# Reshaping a nanobody against RaiA

Our target was the bacterial ribosome-associated translation inhibitor RaiA: MDTNLEITFHNMTPLPDVESCIRERAEKLERLYDRMVGLRVAVESQHRQHRTGNLYDVHIEMRVPGDELVVSRPPHHARERHASPDALTSVRDAFEAAERRLKDYKERKR

We started from this nanobody: QVQLQESGGGLVQPGGSLRLSCAASGTIFGQDPLGWYRQAPGKERELVASILEIPFGRYAESVEGRFTISRDNVKNTLYLQMNSLKPEDTAMYYCRDYEDQSWGQGTQVTVSS

Co-folded model of the target and the binder:
């Protein structure tokens, strides 16, 4: 992978399945835009007051010439207790948003 | 319509300090990811510092330890404190709101040798 990829896990132990998924999806992003120079992905476990179970936030920063494209999933909505129950689903959702953002960026650069 | 307005640039001697401000109208920064960029003549625009939700926020290696990015949500303002300025910091500095995909108009910083 020519893009400099960084993966971090916050408030949780790293999950090998999630890390593998992230690496696979990162390669897809690189194929979509070969001038991406860096990619950072963070997965954070969230504990919310008055809730049980784990929720996962995923943040992606794509570094491109002269800019960064940033996505977060789930969004900052206060009613996220019904969001994805596992990290893999959250990662996939975040990368789908990242792919859309990157495609839009490419369209504007044409 | 979101509009970002930078201010605080100027001419300063090497070793001096400046504080840049970026005010928003038409939106509230809130917890938006934000950044400062700069562009010197003939160079590509580059990241200087960013605030992101997770500790993704970073400083360019060339400014680390000298610059500090901060946000004041009461004033709806983003700041860049620049200390120990060097001639190579001379550039137009731009405010970026990543959520709105918007840029400011820029403020010039010139560090004379």
């Amino acid at each position: 992978m020519d893009t400099n990829l960084e993966i971090t896990f916050h408030n949780m132990t790293p999950l090998p399945d999630v890390e593998s998924c992230i690496r696979e999806r990162a390669e897809k992003l690189e194929r979509l835009y070969d001038r991406m120079v860096g990619l950072r992905v963070a997965v954070e476990s969230q504990h919310r007051q008055h809730r049980t179970g784990n929720l996962y936030d995923v943040h992606i920063e794509m570094r491109v010439p002269g800019d960064e494209l940033v996505v977060s999933r789930p969004p900052h909505h206060a009613r996220e207790r019904h969001a994805s129950p596992d990290a893999l689903t959250s990662v996939r959702d975040a990368f789908e948003a990242a792919e859309r953002r990157l495609k839009d960026y490419k369209e504007r650069k044409r | 319509q979101v509009q970002l307005q930078e201010s605080g640039g100027g001419l300063v001697q090497p070793g001096g300090s400046l504080r840049l401000s970026c005010a928003a109208s038409g939106t509230i920064f809130g917890q938006d990811p934000l950044g400062w960029y700069r562009q010197a003549p003939g160079k590509e625009r580059e990241l200087v510092a960013s605030i992101l939700e997770i500790p993704f926020g970073r400083y360019a290696e060339s400014v680390e330890g000298r610059f500090t990015i901060s946000r004041d949500n009461v004033k709806n303002t983003l700041y860049l404190q620049m200390n120990s300025l060097k001639p190579e910091d001379t550039a137009m500095y731009y405010c970026r709101d990543y959520e709105d995909q918007s840029w400011g108009q820029g403020t010039q910083v010139t560090v004379s040798s």

The site lay mostly on RaiA's β-strands, where A42, H59 and V70 offered surfaces to pack against amid acidic residues (E44, E61, D67, E68) and basic ones (R40, R63). The nanobody met it with CDR2, helped by its other loops and its framework. All structures and outcomes here were computed, and none was confirmed by experiment.

A script chose the replacements, always in the binder. Each design was compared with the working design, the best so far, which at first was the starting nanobody.

## 1. Positions 54 and 56

We began with I to M at position 54 and F to S at position 56. I54 had touched target A42, E44 and H59, while F56 covered the target patch formed by R40 to A42 and H59 to E61.

The design was predicted to bind far more weakly and was dropped. It had no reliable pose, plausibly because nothing replaced the lost ring.

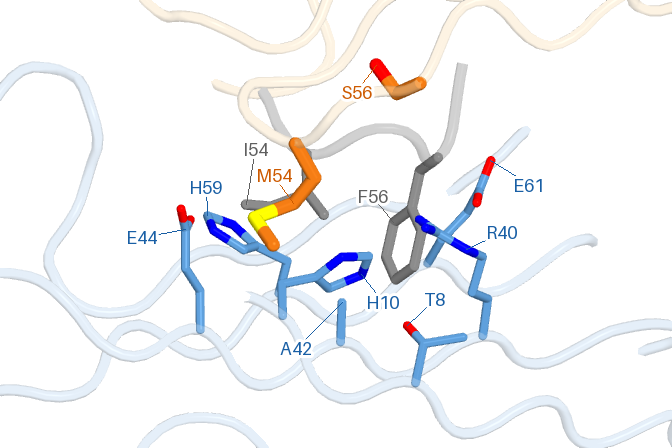
I to M at position 54 and F to S at position 56, with old side chains gray, new ones orange, and target residues including R40, A42 and H59 blue. In every panel, a dashed line is a polar contact in that particular model; the text follows the consensus of the predictions, so the two can differ.

## 2. Positions 52, 56 and 58

Next came L to I at position 52, F to Y at position 56 and R to E at position 58. L52 had touched target V70, F56 covered the patch, and R58 formed salt bridges with target E61 and E68.

This underperformed badly in silico, and its placement was uncertain. Those target acids may have repelled the new glutamate.

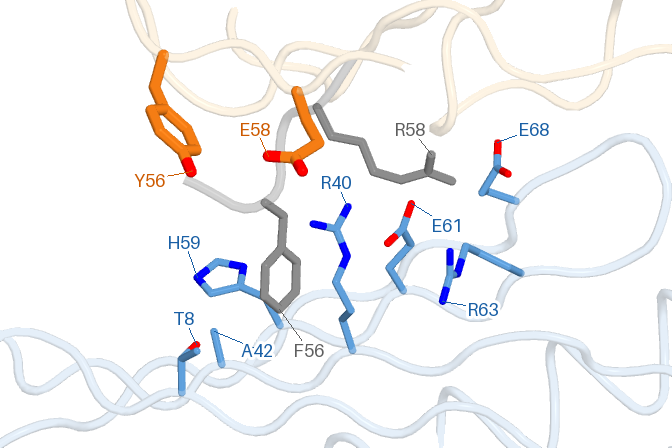
F to Y at position 56 and R to E at position 58, overlaid on the earlier pose near target R40, E61 and E68.

## 3. Positions 54, 55 and 56

This design combined I to F at position 54, P to F at position 55 and F to S at position 56. I54 and F56 had shared target A42 and H59, while P55 touched target H10.

It was predicted to bind more tightly and became the working design. In a shifted pose, F55 took over the patch, F54 met target E44 and H59, and S56 hydrogen-bonded to target R40. Notice that S56 also appeared in design 1: it was probably tolerable here because a neighbor supplied the ring.

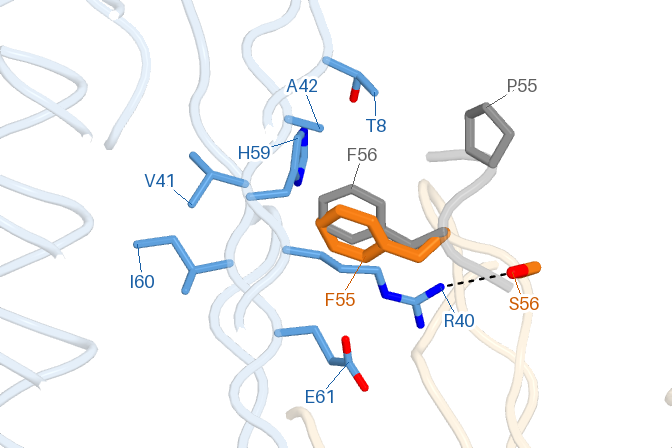
P to F at position 55 and F to S at position 56, beside target R40, A42 and H59.

## 4. Positions 52 and 98

Consider L to D at position 52 with Y to W at position 98. L52 now rested against target E61 and E68, and Y98 touched target V70 and hydrogen-bonded to target E68.

The pair was predicted to destabilize the complex greatly, leaving no dependable pose. Aspartate probably suffered among acids, and tryptophan lacked tyrosine's hydroxyl.

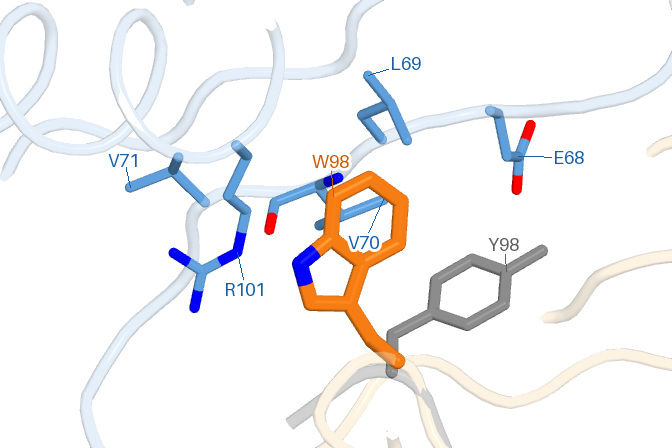
Y to W at position 98, overlaid on the earlier pose near target E68 and V70.

## 5. Positions 52, 54 and 55

Here we had L to R at position 52, F to D at position 54 and F to Y at position 55. The leucine had touched target E61 and E68, and both rings met target H59.

By the model, binding was far less likely. The contacts were unresolved, but an aspartate near target E44 may have traded packing for repulsion.

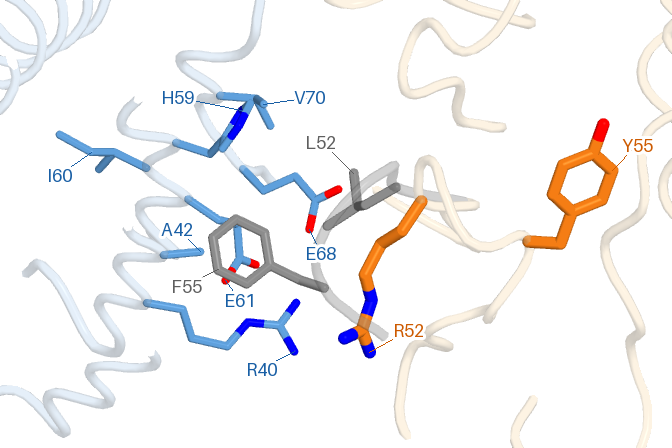
L to R at position 52 and F to Y at position 55, overlaid on the earlier pose near target H59, E61 and E68.

## 6. Positions 50, 54 and 96

The replacements were S to R at position 50, F to L at position 54 and R to Y at position 96. S50 had hydrogen-bonded to target E68, F54 touched target E44 and H59, and R96 paired with target D67.

The result was far inferior by the score, with no trustworthy pose. Crowding at position 50 or the loss of R96's salt bridge could have contributed.

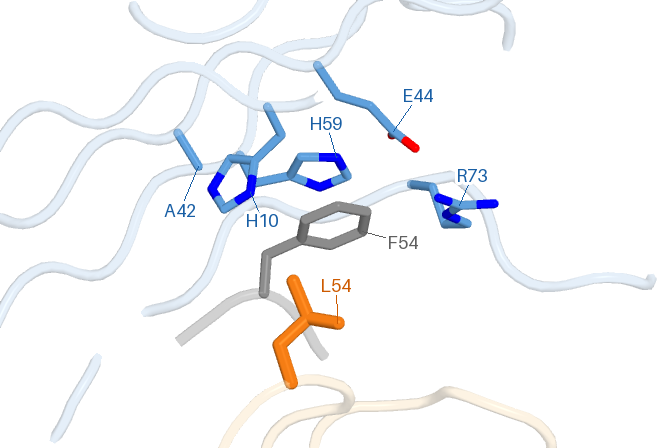
F to L at position 54, overlaid on the earlier pose near target E44 and H59.

## 7. Positions 33, 53 and 56

Then came P to L at position 33, E to R at position 53 and S to P at position 56. On the target, the proline had touched V70, the glutamate S72 and R73, and the serine R40.

Predicted binding was much weaker, and the pose was unclear. Proline, unable to donate hydrogen bonds, may also have distorted the loop.

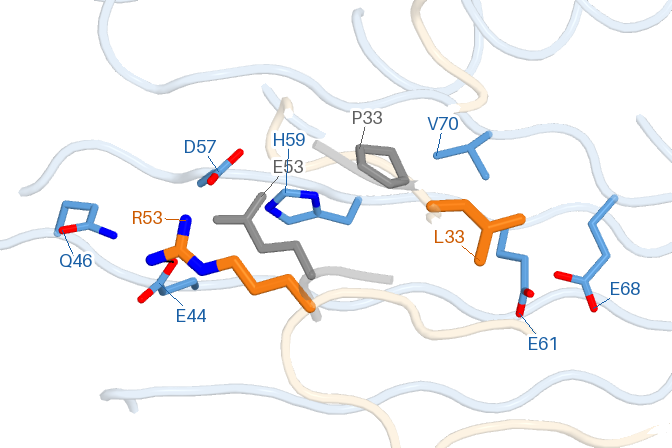
P to L at position 33 and E to R at position 53, with target E44, H59 and V70.

## 8. Positions 56 and 58

This design changed S to L at position 56 and R to G at position 58. S56 had hydrogen-bonded to target R40, and R58 paired with target E61.

It underperformed in silico. L56 only grazed target R40, and G58 made no lasting contact, so lost polar interactions were a likely cause.

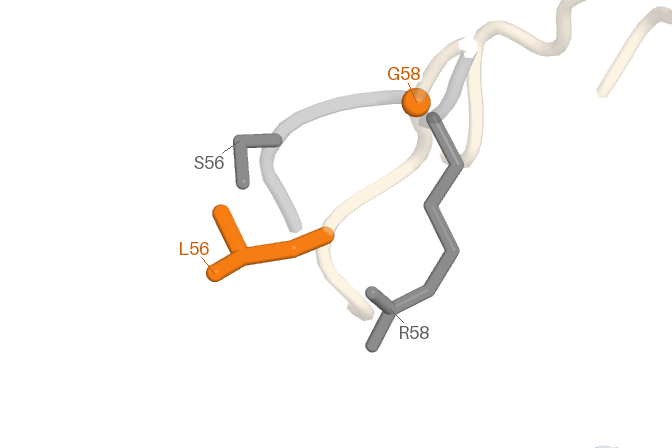
S to L at position 56 and R to G at position 58, with the old binder overlaid on the new pose.

## 9. Positions 28, 52 and 54

Now take I to L at position 28, L to D at position 52 and F to M at position 54. I28 had no regular partner, L52 touched target E61 and E68, and F54 met target E44 and H59.

The model made this design much less likely to bind and could not place it reliably. As in design 4, aspartate among acids was a suspect.

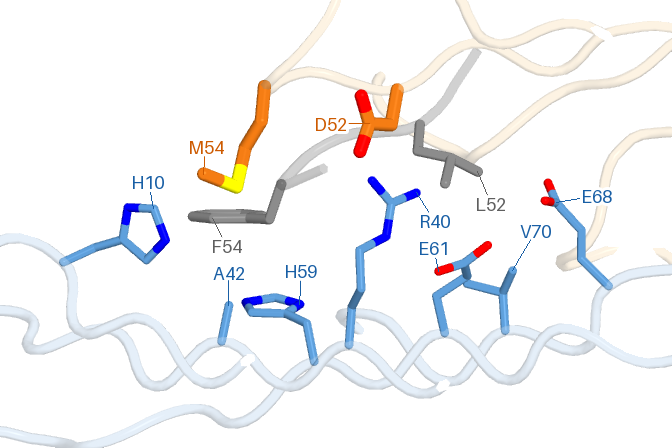
L to D at position 52 and F to M at position 54, overlaid on the earlier pose near target H59, E61 and E68.

## 10. Positions 55, 58 and 98

We moved to F to Y at position 55, R to K at position 58 and Y to R at position 98. F55 had covered the patch, R58 paired with target E61, and Y98 touched target E68 and V70.

Together they were predicted to destabilize the complex severely. No clear pose emerged; perhaps, here and in design 5, the patch could not accommodate a hydroxyl.

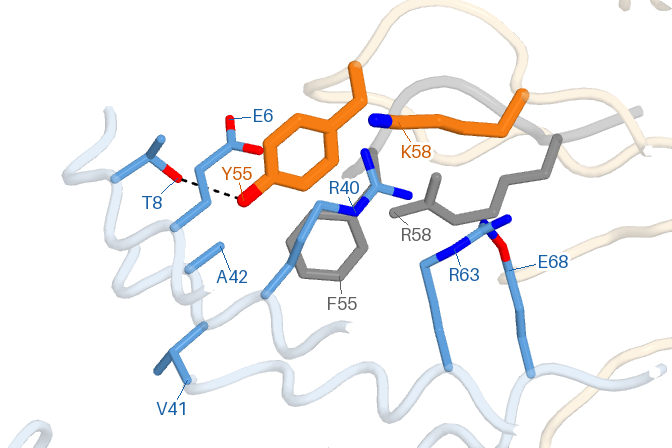
F to Y at position 55 and R to K at position 58, near target R40, A42 and R63.

## 11. Positions 29, 54 and 58

This design carried F to L at position 29, F to P at position 54 and R to K at position 58. F29 had lacked a stable contact, F54 touched target E44 and H59, and R58 paired with target E61.

By the score, it was inferior. P54 touched target H10 and H59, while K58 sat near target R63 with no salt bridge, probably leaving repulsion uncompensated.

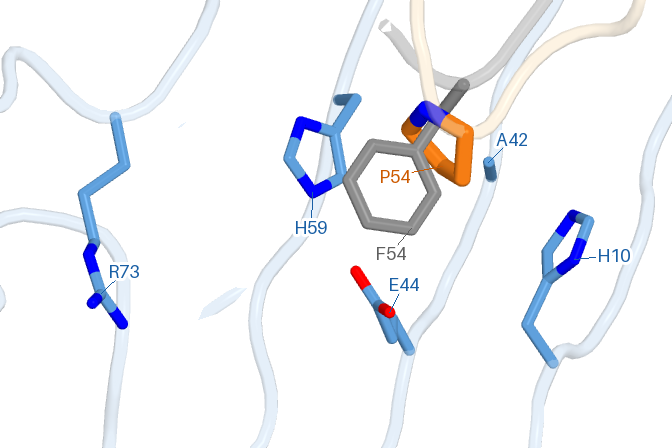
F to P at position 54, beside target H10, E44 and H59.

## 12. Positions 52, 54 and 99

Next were L to R at position 52, F to N at position 54 and E to L at position 99. On the target, the leucine had touched E61 and E68, the phenylalanine met E44 and H59, and the glutamate brushed S72.

The design underperformed heavily in silico, without a credible pose. Replacing two hydrophobic CDR2 residues may have cost too much packing.

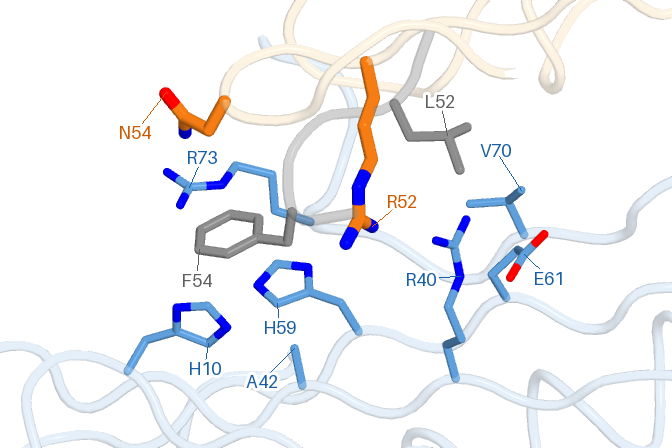
L to R at position 52 and F to N at position 54, overlaid on the earlier pose near target H59 and E61.

## 13. Positions 55, 56 and 100

Consider F to E at position 55, S to D at position 56 and D to I at position 100. F55 had covered the patch and S56 bonded to target R40, while D100 had no consistent partner.

This nanobody was predicted to bind far more weakly. Its pose was uncertain, but acids near target R40 apparently could not substitute for the ring.

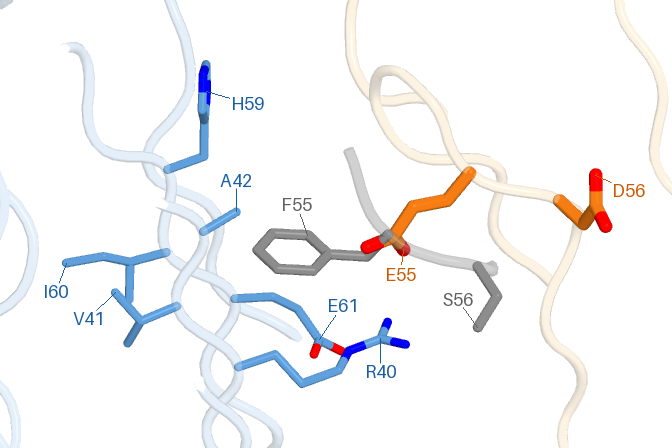
F to E at position 55 and S to D at position 56, overlaid on the earlier pose near target R40, A42 and E61.

## 14. Positions 27 and 50

Here the replacements were T to Q at position 27 and S to I at position 50. Only S50 had held a steady contact, its hydrogen bond to target E68.

The design was less likely to bind, by the model. I50 lay against target E68 without that bond, probably a poor exchange beside a charged group.

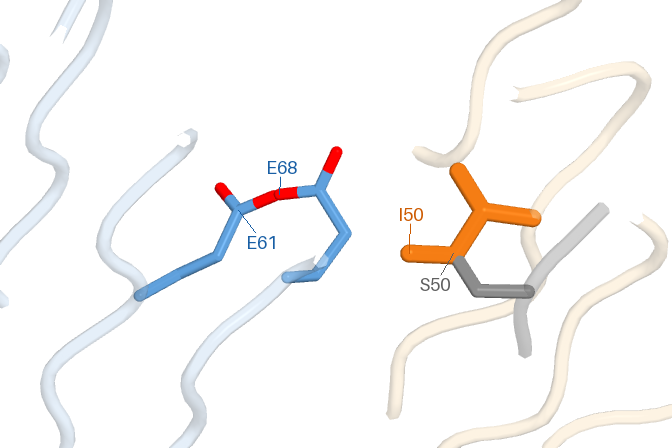
S to I at position 50, beside target E61 and E68.

## 15. Positions 33, 53 and 54

Then came P to W at position 33, E to R at position 53 and F to L at position 54. On the target, the proline had touched V70, the glutamate S72 and R73, and the phenylalanine E44 and H59.

The combination proved inferior by the score. W33 hydrogen-bonded to target E68 and R53 paired with target E44, but the pose shifted and F55 lost target H59, I60 and E61. That loss likely outweighed the gains.

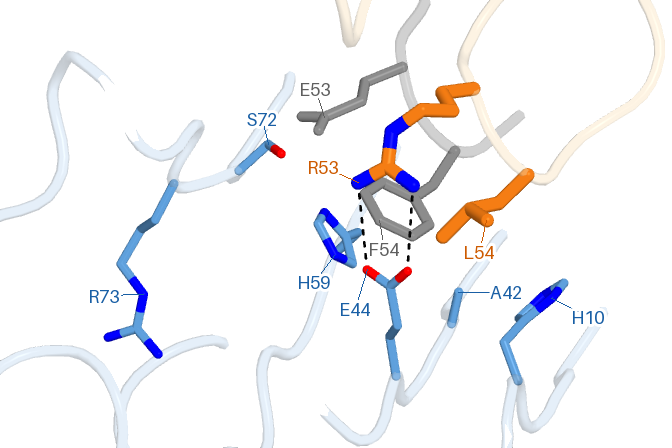
E to R at position 53 and F to L at position 54, near target E44, H59 and R73.

## 16. Positions 32, 52 and 99

This design brought D to N at position 32, L to S at position 52 and E to N at position 99. D32 had no regular partner, L52 touched target E61 and E68, and E99 grazed target S72.

The set was predicted to stabilize the complex and was carried forward. S52 hydrogen-bonded to target E61, N99 bonded to the backbone of target R73, and N32 brushed target P75. Both the new bonds and the removal of negative charge may have helped.

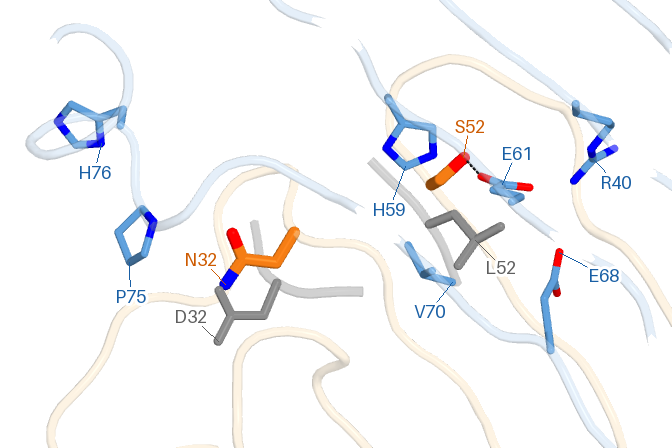
D to N at position 32 and L to S at position 52, near target E61, E68 and P75.

## 17. Positions 58 and 100

Now take R to N at position 58 and D to T at position 100. In the new working design, R58 paired with target E68 but pressed against target R40 and R63, while D100 had no lasting contact.

This outperformed in silico and became the working design. N58 hydrogen-bonded to target E68, and T100 found no steady partner. Relief of repulsion between arginines was plausible, though neither replacement was tested alone.

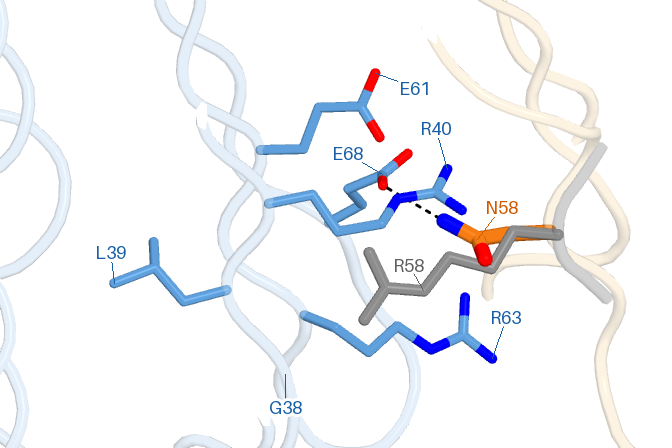
R to N at position 58, among target R40, R63 and E68.

## 18. Positions 29, 33 and 58

Next came F to S at position 29, P to L at position 33 and N to R at position 58. F29 had no stable partner, P33 touched target H59, V70 and S72, and N58 bonded to target E68.

Much weaker binding was predicted. L33 lay against target E61, E68 and V70, R58 paired with target E68 beside the target's arginines, and F55 lost target H59. The bulkier leucine may have disturbed the packing.

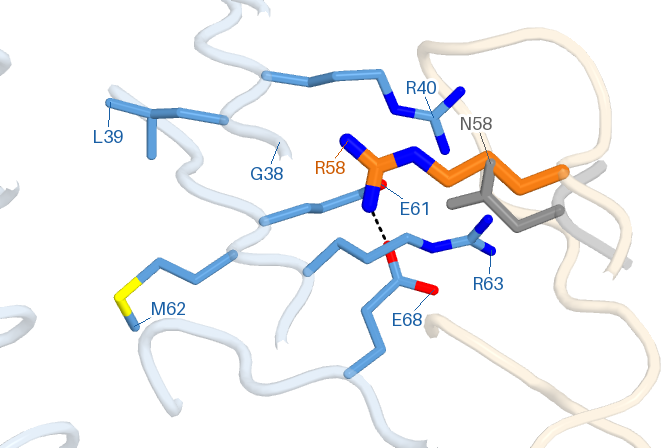
N to R at position 58, near target R40, R63 and E68.

## 19. Positions 30, 53 and 58

This design combined G to I at position 30, E to R at position 53 and N to R at position 58. G30 had no consistent contact, E53 sat near target E44, and N58 bonded to target E68.

By the score it was about level, so the working design stayed. R53 formed a salt bridge with target E44, perhaps offsetting the return of R58 beside target R40 and R63. I30 gained no firm contact.

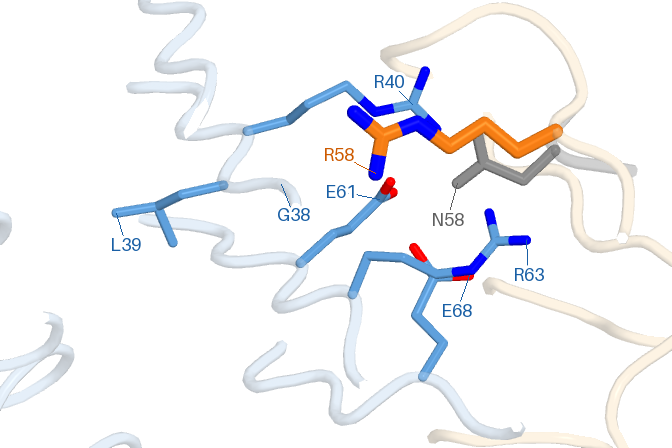
N to R at position 58, with target R40, E61 and R63.

## What the predictions favored

Design 17 was best overall, predicted to bind far more tightly than the start: QVQLQESGGGLVQPGGSLRLSCAASGTIFGQNPLGWYRQAPGKERELVASISEFFSGNYAESVEGRFTISRDNVKNTLYLQMNSLKPEDTAMYYCRDYNTQSWGQGTQVTVSS

It carried N32, S52, F54, F55, S56, N58, N99 and T100, accumulated from designs 3, 16 and 17.

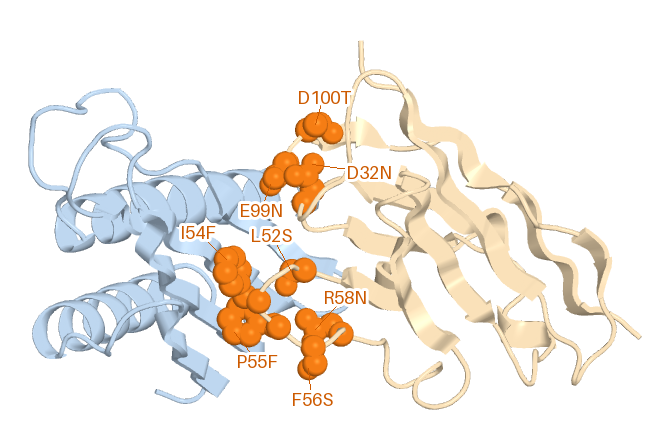
The final complex, with RaiA pale blue, the nanobody pale orange, and side chains that differ from the start as orange spheres.

So what did this target want? Because replacements came in groups, the lessons are inferences. The predictions favored phenylalanines at binder positions 54 and 55, over target A42 and H59, with the backbone of S56 bonded to target R40. Around them, they favored small, neutral hydrogen-bonding side chains: S50 and N58 for target E68, and S52 for target E61. Binder P33 and Y98 covered target V70, binder Y37, L47 and R96 held target D67, and binder E44 paired with target K109.

The predictions went against designs that left the patch without a phenylalanine, put a charge at position 52, or added bulk at positions 33 or 50. On this surface of mixed charges, they favored keeping the aromatic core seated and checking every charged side chain against all its neighbors.